# Nanobody variants against the C2 domain of human RIMS2

The C2 domain of human regulating synaptic membrane exocytosis protein 2 (RIMS2) poses a problem of mixed chemistry. Its strands expose aromatic rings among acidic and basic side chains, and the adjoining loops carry both charges too. A binder has to cover the rings while finding partners for the polar groups it takes out of water.

Target sequence: LSGQLSIKLWFDKVGHQLIVTILGAKDLPSREDGRPRNPYVKIYFLPDRSDKNKRRTKTVKKTLEPKWNQTFIYSPVHRREFRERMLEITLWDQARVREEESEFLGEILIELETALLDDEPHWY

Starting nanobody: DVQLVESGGGLVQPGGSLRLSCAASGFTFSRSAMGWFRQAPGKEREFIGTIQWRRGRTWYAVSEKGRFTISRDNSKNTLYLQMNSLRPEDTAVYYCAREIDRPDDSDFYYWGQGTLVTVSS

Modelled complex:
Amino acid sequence: LSGQLSIKLWFDKVGHQLIVTILGAKDLPSREDGRPRNPYVKIYFLPDRSDKNKRRTKTVKKTLEPKWNQTFIYSPVHRREFRERMLEITLWDQARVREEESEFLGEILIELETALLDDEPHWY
Amino acid sequence: DVQLVESGGGLVQPGGSLRLSCAASGFTFSRSAMGWFRQAPGKEREFIGTIQWRRGRTWYAVSEKGRFTISRDNSKNTLYLQMNSLRPEDTAVYYCAREIDRPDDSDFYYWGQGTLVTVSS
């Protein structure tokens, strides 16, 4: 992904919370058959990929410019962890058939140590 | 059909090492994320680590950092778990799993039957 996913990040030092808002995406390619996509975003707070660290937006159907405006919280998170922690944020197209796998559209890795924790929208 | 078959388990003394293998078939292995889990008797299944197809990145549970290494060989459709400095607490059935992404389901949907590792003097 390059500038296609809009995200806000904020660290609540008092509450020990990392706050991630997935706003939307733009300029998604259509499927090979020309149909629009059913996008959703998945988040893992690494390095642990257990289900406890997984977050997922709802799927927005039939769009190449989804808007989710969904906020997710990881708690507790302490500043001393920042050097060892990353957010893996992946964009997917949900298959039309329930048994089929979703199509991977891209990923973003955000290191907490260098992240823009200003609670402002940024495109990634 | 997706098939995952673990092998390489057995009895090993504390401090020893084992390498587990997971033979995969029925899917495009080179474009699949894979993981290792284990389950000791009477306990819940425990996440060990994962390896992604994107650049071969690996991620491990914090508790296993440094002793276990996950690797893959896409030419052989095989996933590996190298376990070093084994302790009696590592005794468990070890499972490989294929991560798939479904919006409403667990990401680790396909599982092997497991291979038993016993660490005992």
């Amino acid at each position: 992904l390059s500038g296609q996913l809009s995200i806000k990040l904020w660290f609540d030092k008092v509450g020990h919370q990392l706050i991630v808002t997935i706003l939307g995406a733009k300029d998604l390619p259509s499927r090979e058959d020309g149909r629009p996509r059913n996008p959703y975003v998945k988040i893992y707070f690494l390095p642990d990929r257990s289900d406890k660290n997984k977050r997922r937006t709802k799927t927005v159907k039939k769009t190449l410019e989804p808007k989710w405006n969904q906020t997710f919280i990881y708690s507790p998170v302490h500043r001393r962890e920042f050097r060892e922690r990353m957010l893996e944020i992946t964009l997917w197209d949900q298959a039309r058939v329930r048994e089929e796998e979703s199509e991977f559209l891209g990923e973003i890795l955000i290191e907490l140590e260098t992240a823009l924790l200003d609670d402002e929208p940024h495109w990634y | 059909d997706v098939q995952l078959v673990e092998s390489g388990g057995g009895l090993v003394q504390p401090g020893g090492s084992l390498r587990l293998s997971c033979a995969a078939s029925g899917f495009t292995f080179s474009r699949s994320a894979m993981g290792w889990f284990r389950q000791a008797p009477g306990k819940e299944r425990e996440f060990i680590g994962t390896i992604q197809w994107r650049r071969g990145r690996t991620w491990y549970a914090v508790s296993e950092k440094g002793r276990f290494t996950i690797s893959r060989d896409n030419s052989k459709n095989t996933l590996y778990l190298q376990m070093n400095s084994l302790r009696p607490e590592d005794t468990a059935v070890y499972y490989c799993a294929r991560e798939i992404d479904r919006p409403d389901d667990s990401d680790f949907y396909y599982w092997g039957q497991g291979t038993l590792v016993t660490v005992s003097s």

Numbering is sequential along each chain and follows no antibody scheme. All structures and binding outcomes here are computed predictions, not measurements. Each trial is compared with the parent, the best design up to that point.

## 1. Gln52 to Ile and Arg54 to Lys

With Gln52 changed to Ile and Arg54 to Lys in CDR2, the binder's hold is predicted to loosen. Neither this variant nor the start docks reliably, so contacts cannot explain the decline. Both changes are dropped.

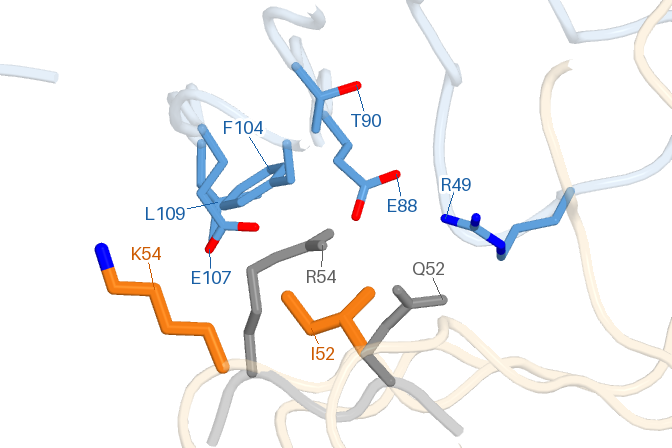
Gln52 to Ile and Arg54 to Lys, old side chains gray and new ones orange, with target Arg49, Glu88, Phe104 and Glu107 in blue. Only one of the repeated predictions is pictured each time, with dashes for its possible hydrogen bonds; the discussion ignores those that don't recur across predictions.

## 2. Asp101 to Asn

After Asp101 to Asn in CDR3, predicted binding is better than the parent's. The binder now settles into a defined position. Its Asn101 hydrogen-bonds to target Lys42, lies against target Trp92 and pairs backbone to backbone with target Ser102. Removing a negative charge plausibly helps beside the target's acidic Glu99 to Glu101 stretch. The change is kept.

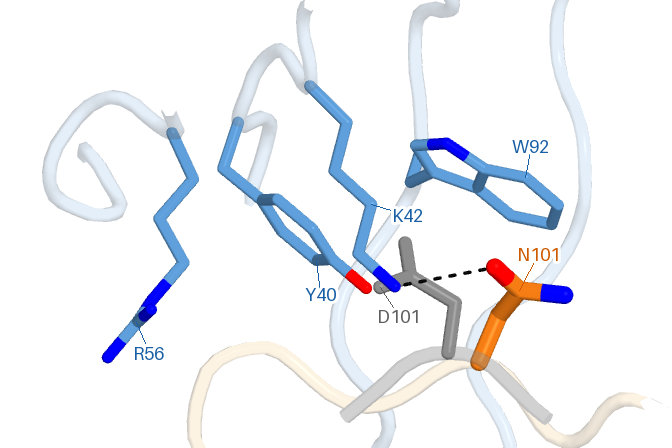
Asp101 to Asn, with target Tyr40, Lys42, Arg56 and Trp92.

## 3. Arg54 to Tyr and Asn101 to Asp

The computed outlook for Arg54 to Tyr with Asn101 to Asp is strongly negative. In the parent, binder Arg54 rests on target Phe104 and forms a salt bridge with target Glu107. Tyrosine cannot supply that charge, Asp101 restores the earlier acid, and the model no longer places the binder reliably. The two effects are not separated here, and the parent stays.

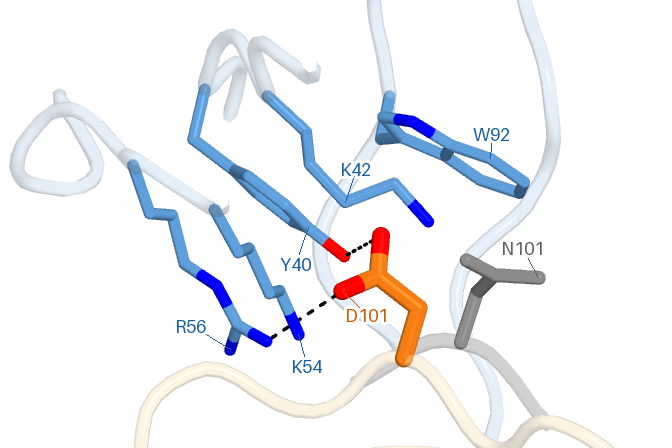
Asn101 to Asp, with target Tyr40, Lys42, Lys54, Arg56 and Trp92.

## 4. Asn101 to Leu

Predicted affinity for Asn101 to Leu shows a steep decline, and no dependable complex forms. Leucine is neutral and similar in size but lacks the amide, suggesting that this position needs hydrogen bonding as well as neutrality. Asn101 stays.

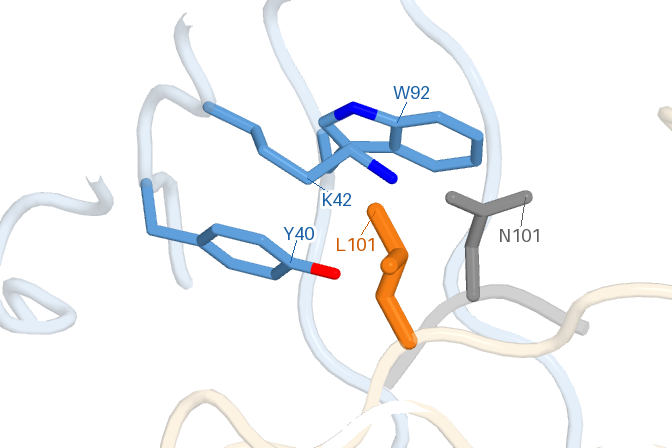
Asn101 to Leu, with target Tyr40, Lys42 and Trp92.

## 5. Gln52 to Tyr

With Gln52 changed to Tyr, the hold is expected to loosen greatly. Binder Gln52 only grazes target Arg49, yet tyrosine leaves the docking uncertain, perhaps because the ring lacks room. The change is dropped.

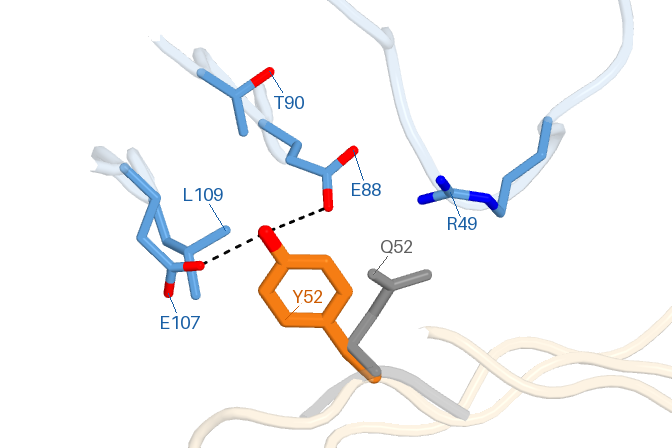
Gln52 to Tyr, with the parent overlaid on the new pose, near target Arg49, Glu88 and Glu107.

## 6. Trp53 to His and Asp107 to Met

After Trp53 to His in CDR2 and Asp107 to Met in CDR3, modelled binding is worse than the parent's. Binder Trp53 covers target Phe104, while binder Asp107 pairs with target Lys42 and Lys54 and hydrogen-bonds to target Tyr44. Neither replacement keeps a steady contact, and binder Arg54 loses its bridge to target Glu107. New contacts elsewhere apparently do not compensate. Either change could be responsible, and neither is kept.

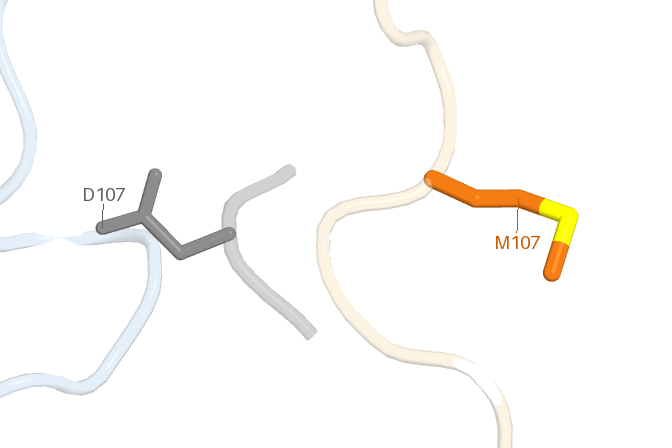
Asp107 to Met, with the parent overlaid on the new pose and no target residue near enough to draw.

## 7. Phe108 to Ser

The predicted outlook for Phe108 to Ser in CDR3 is positive. The phenylalanine has no steady partner, whereas serine hydrogen-bonds to target Asp51 and Lys54. Binder Glu99 also gains a salt bridge to target Lys42 and a hydrogen bond to target Tyr44, though some other CDR3 contacts lapse. A small hydroxyl seems to suit this charged patch. Ser108 is carried forward.

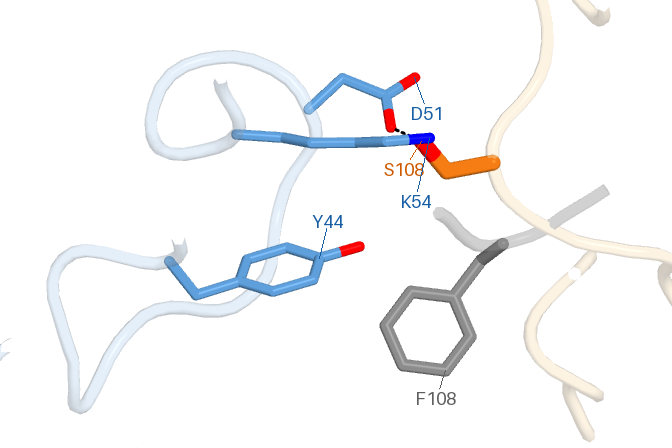
Phe108 to Ser, with the parent overlaid on the new pose, near target Tyr44, Asp51 and Lys54.

## 8. Glu99 to Asp

Computed affinity for binder Glu99 to Asp falls far below the parent's. This CDR3 glutamate bridges target Lys42 and Arg49 and hydrogen-bonds to target Tyr44. Aspartate keeps the charge but gives no reliable complex, probably because it reaches one methylene less far. Glutamate stays.

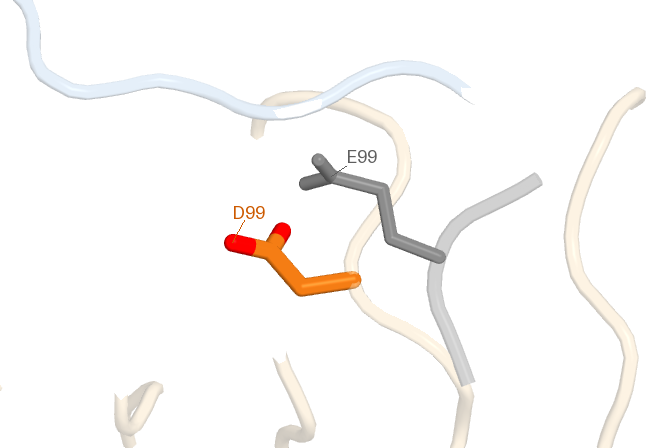
Binder Glu99 to Asp, with the parent overlaid on the new pose and no target residue near enough to draw.

## 9. Gln52 to Tyr

When Gln52 changes to Tyr on the Ser108 parent, the predicted hold again loosens greatly. This time the binder docks, but the ring only brushes its neighbours. Salt bridges vanish from binder Arg54 to target Glu88 and from binder Glu99 to target Lys42, suggesting that bulk here disturbs the wider interface. Gln52 stays.

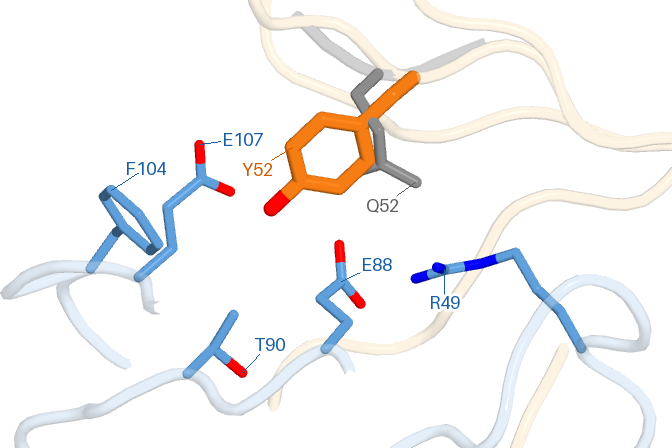
Gln52 to Tyr, with target Arg49, Glu88, Thr90, Phe104 and Glu107.

## 10. Tyr110 to Phe

After Tyr110 to Phe in CDR3, predicted binding is on par with the parent's. A glancing contact with target Glu101 disappears, while binder Arg102 gains a salt bridge to that residue. The hydroxyl appears dispensable, but the parent is retained.

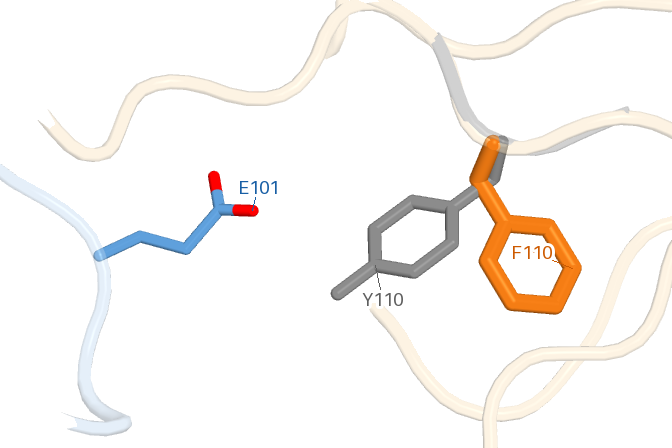
Tyr110 to Phe, with target Glu101.

## 11. Arg102 to Tyr

The modelled outlook for Arg102 to Tyr in CDR3 is negative. Arginine lies along target Glu99, Glu100 and Glu101, while tyrosine meets only the last. Binder Asn101 also loses a backbone hydrogen bond to target Ser102. A flexible cation probably suits this acidic loop better, and Arg102 stays.

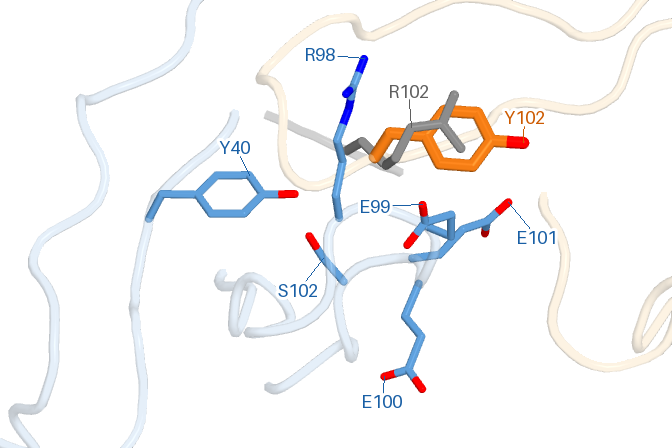
Arg102 to Tyr, with target Tyr40 and the target loop from Arg98 to Ser102.

## 12. Ala33 to Thr and Ser106 to Asp

Predicted affinity for Ala33 to Thr in CDR1 with Ser106 to Asp in CDR3 improves on the parent's. Neither old residue has a steady contact, and the new ones only skim target Arg49 and Asp51, respectively. The benefit may be indirect: binder Gln52, Tyr109 and the Ser108 backbone gain hydrogen bonds to target Glu88, Arg49 and Asp51, in that order. Neither change can be credited alone, and both are kept.

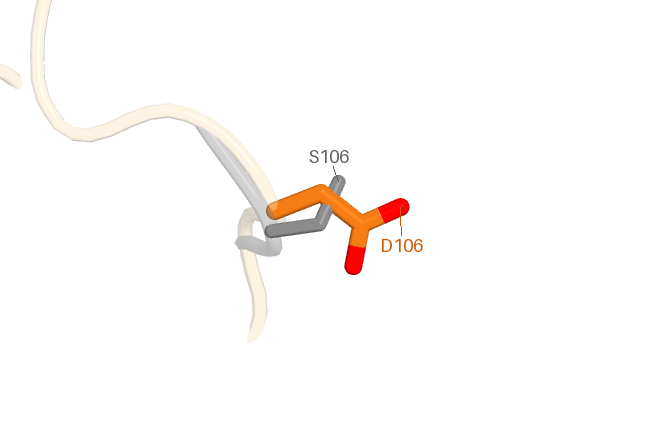
Ser106 to Asp, with no target residue near enough to draw.

## 13. Tyr109 to Gln

With Tyr109 changed to Gln in CDR3, the hold is expected to loosen sharply. Tyrosine hydrogen-bonds to both the backbone and side chain of target Arg49, and with glutamine the docking becomes uncertain. Glutamine is polar too, so the ring's reach and rigidity may be what is missing. Tyr109 stays.

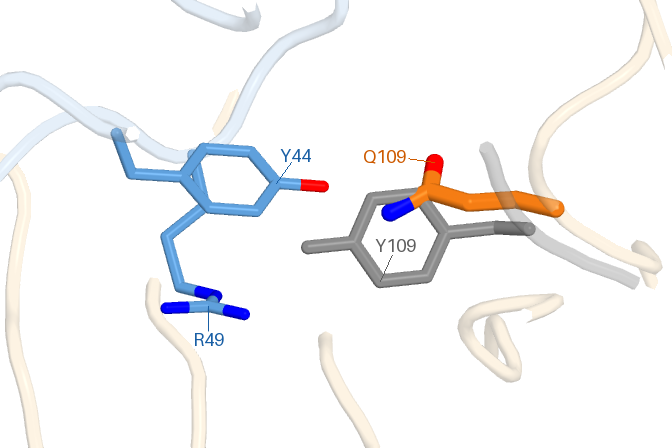
Tyr109 to Gln, with target Tyr44 and Arg49.

## 14. Thr50 to Asp

After Thr50 to Asp in CDR2, computed binding is about level with the parent's. Packing against target Arg49 becomes a salt bridge, while binder Phe47 loses contact with target Pro47. The cost of desolvating a carboxylate may cancel the gain. Thr50 stays.

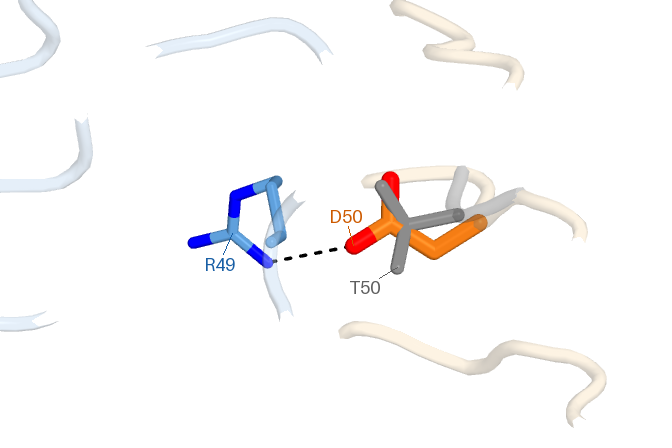
Thr50 to Asp, with target Arg49.

## 15. Asp107 to Asn

The predicted outlook for Asp107 to Asn is neutral. In this parent, binder Asp107 sits near the like charge of target Asp51. Asparagine removes that repulsion but finds no steady partner, and binder Ser108 and Tyr109 give up some hydrogen bonding. These effects may offset each other, and the change is not kept.

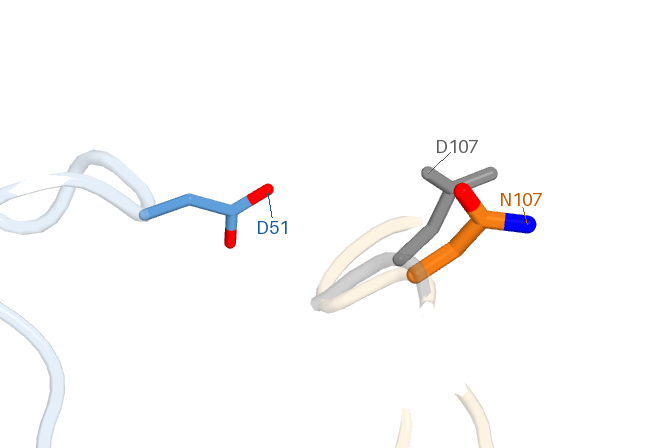
Asp107 to Asn, with target Asp51.

## 16. Glu99 to Tyr and Asp107 to Asn

Modelled affinity for binder Glu99 to Tyr with Asp107 to Asn drops steeply, and no reliable complex remains. Asn107 alone is neutral on this parent, which points to Tyr99. It cannot replace the salt bridges to target Lys42 and Arg49. Both changes are dropped.

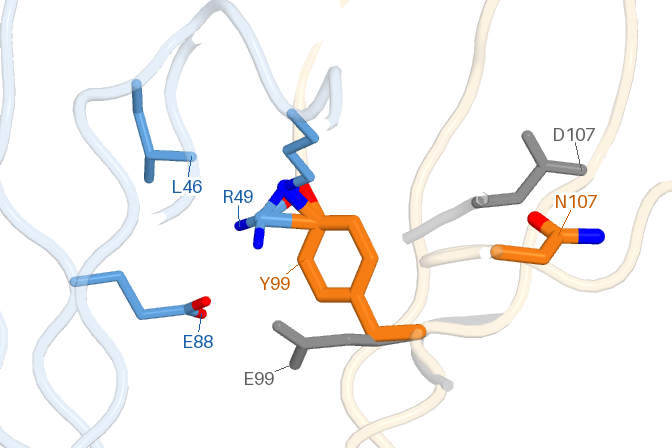
Binder Glu99 to Tyr and Asp107 to Asn, with the parent overlaid on the new pose, near target Leu46, Arg49 and Glu88.

## 17. Asp106 to Asn

With Asp106 changed to Asn, the hold is predicted to tighten slightly. The aspartate grazes target Asp51, while asparagine has no steady contact. Removing an acid near another may help, though the contacts explain little. Asn106 is kept.

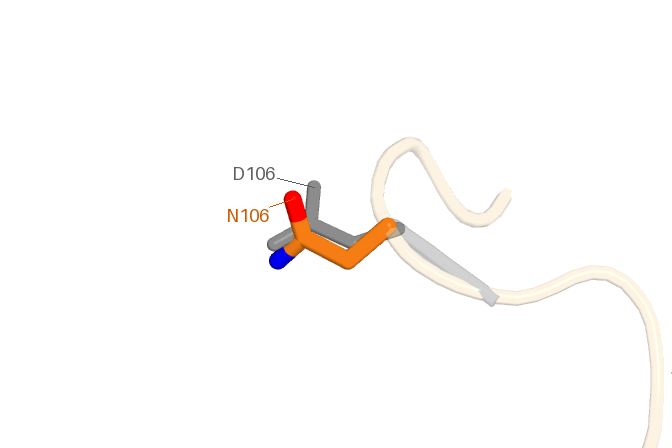
Asp106 to Asn, with no target residue near enough to draw.

## The best design and what the target favors

The best design carries Thr33, Asn101, Asn106 and Ser108. Its interface is confidently modelled, and its predicted binding is far better than the start's.

Final sequence: DVQLVESGGGLVQPGGSLRLSCAASGFTFSRSTMGWFRQAPGKEREFIGTIQWRRGRTWYAVSEKGRFTISRDNSKNTLYLQMNSLRPEDTAVYYCAREINRPDDNDSYYWGQGTLVTVSS

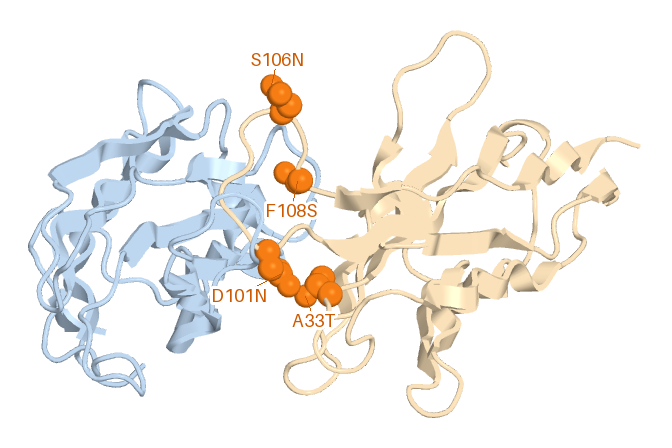
The whole final complex, target pale blue and binder pale orange, with side chains that differ from the start as orange spheres.

The predictions favor a CDR3 matched to local charge. Binder position 99 needs a full-length glutamate to reach target Lys42, Arg49 and Tyr44. A neutral amide at binder 101 fits against target Trp92 and Ser102, a small hydroxyl at binder 108 serves target Asp51 and Lys54, and binder Tyr109 holds target Arg49. Binder Arg98 and Arg102 meet the target's acidic loop.

In CDR2, binder Arg54 and Arg57 pair with target Glu107, while binder Arg54 and Gln52 engage target Glu88. Binder Trp53 covers target Phe104, and binder Trp59 and framework Phe47 gather around target Pro47. Of these, only Gln52 is varied on its own.

The predictions disfavor tyrosine at binder 52 or 102, a shorter or aromatic residue at 99, an acid or leucine at 101, phenylalanine at 108 and glutamine at 109. An extra salt bridge need not help, and the favored changes are modest polar ones that leave the main contact network intact.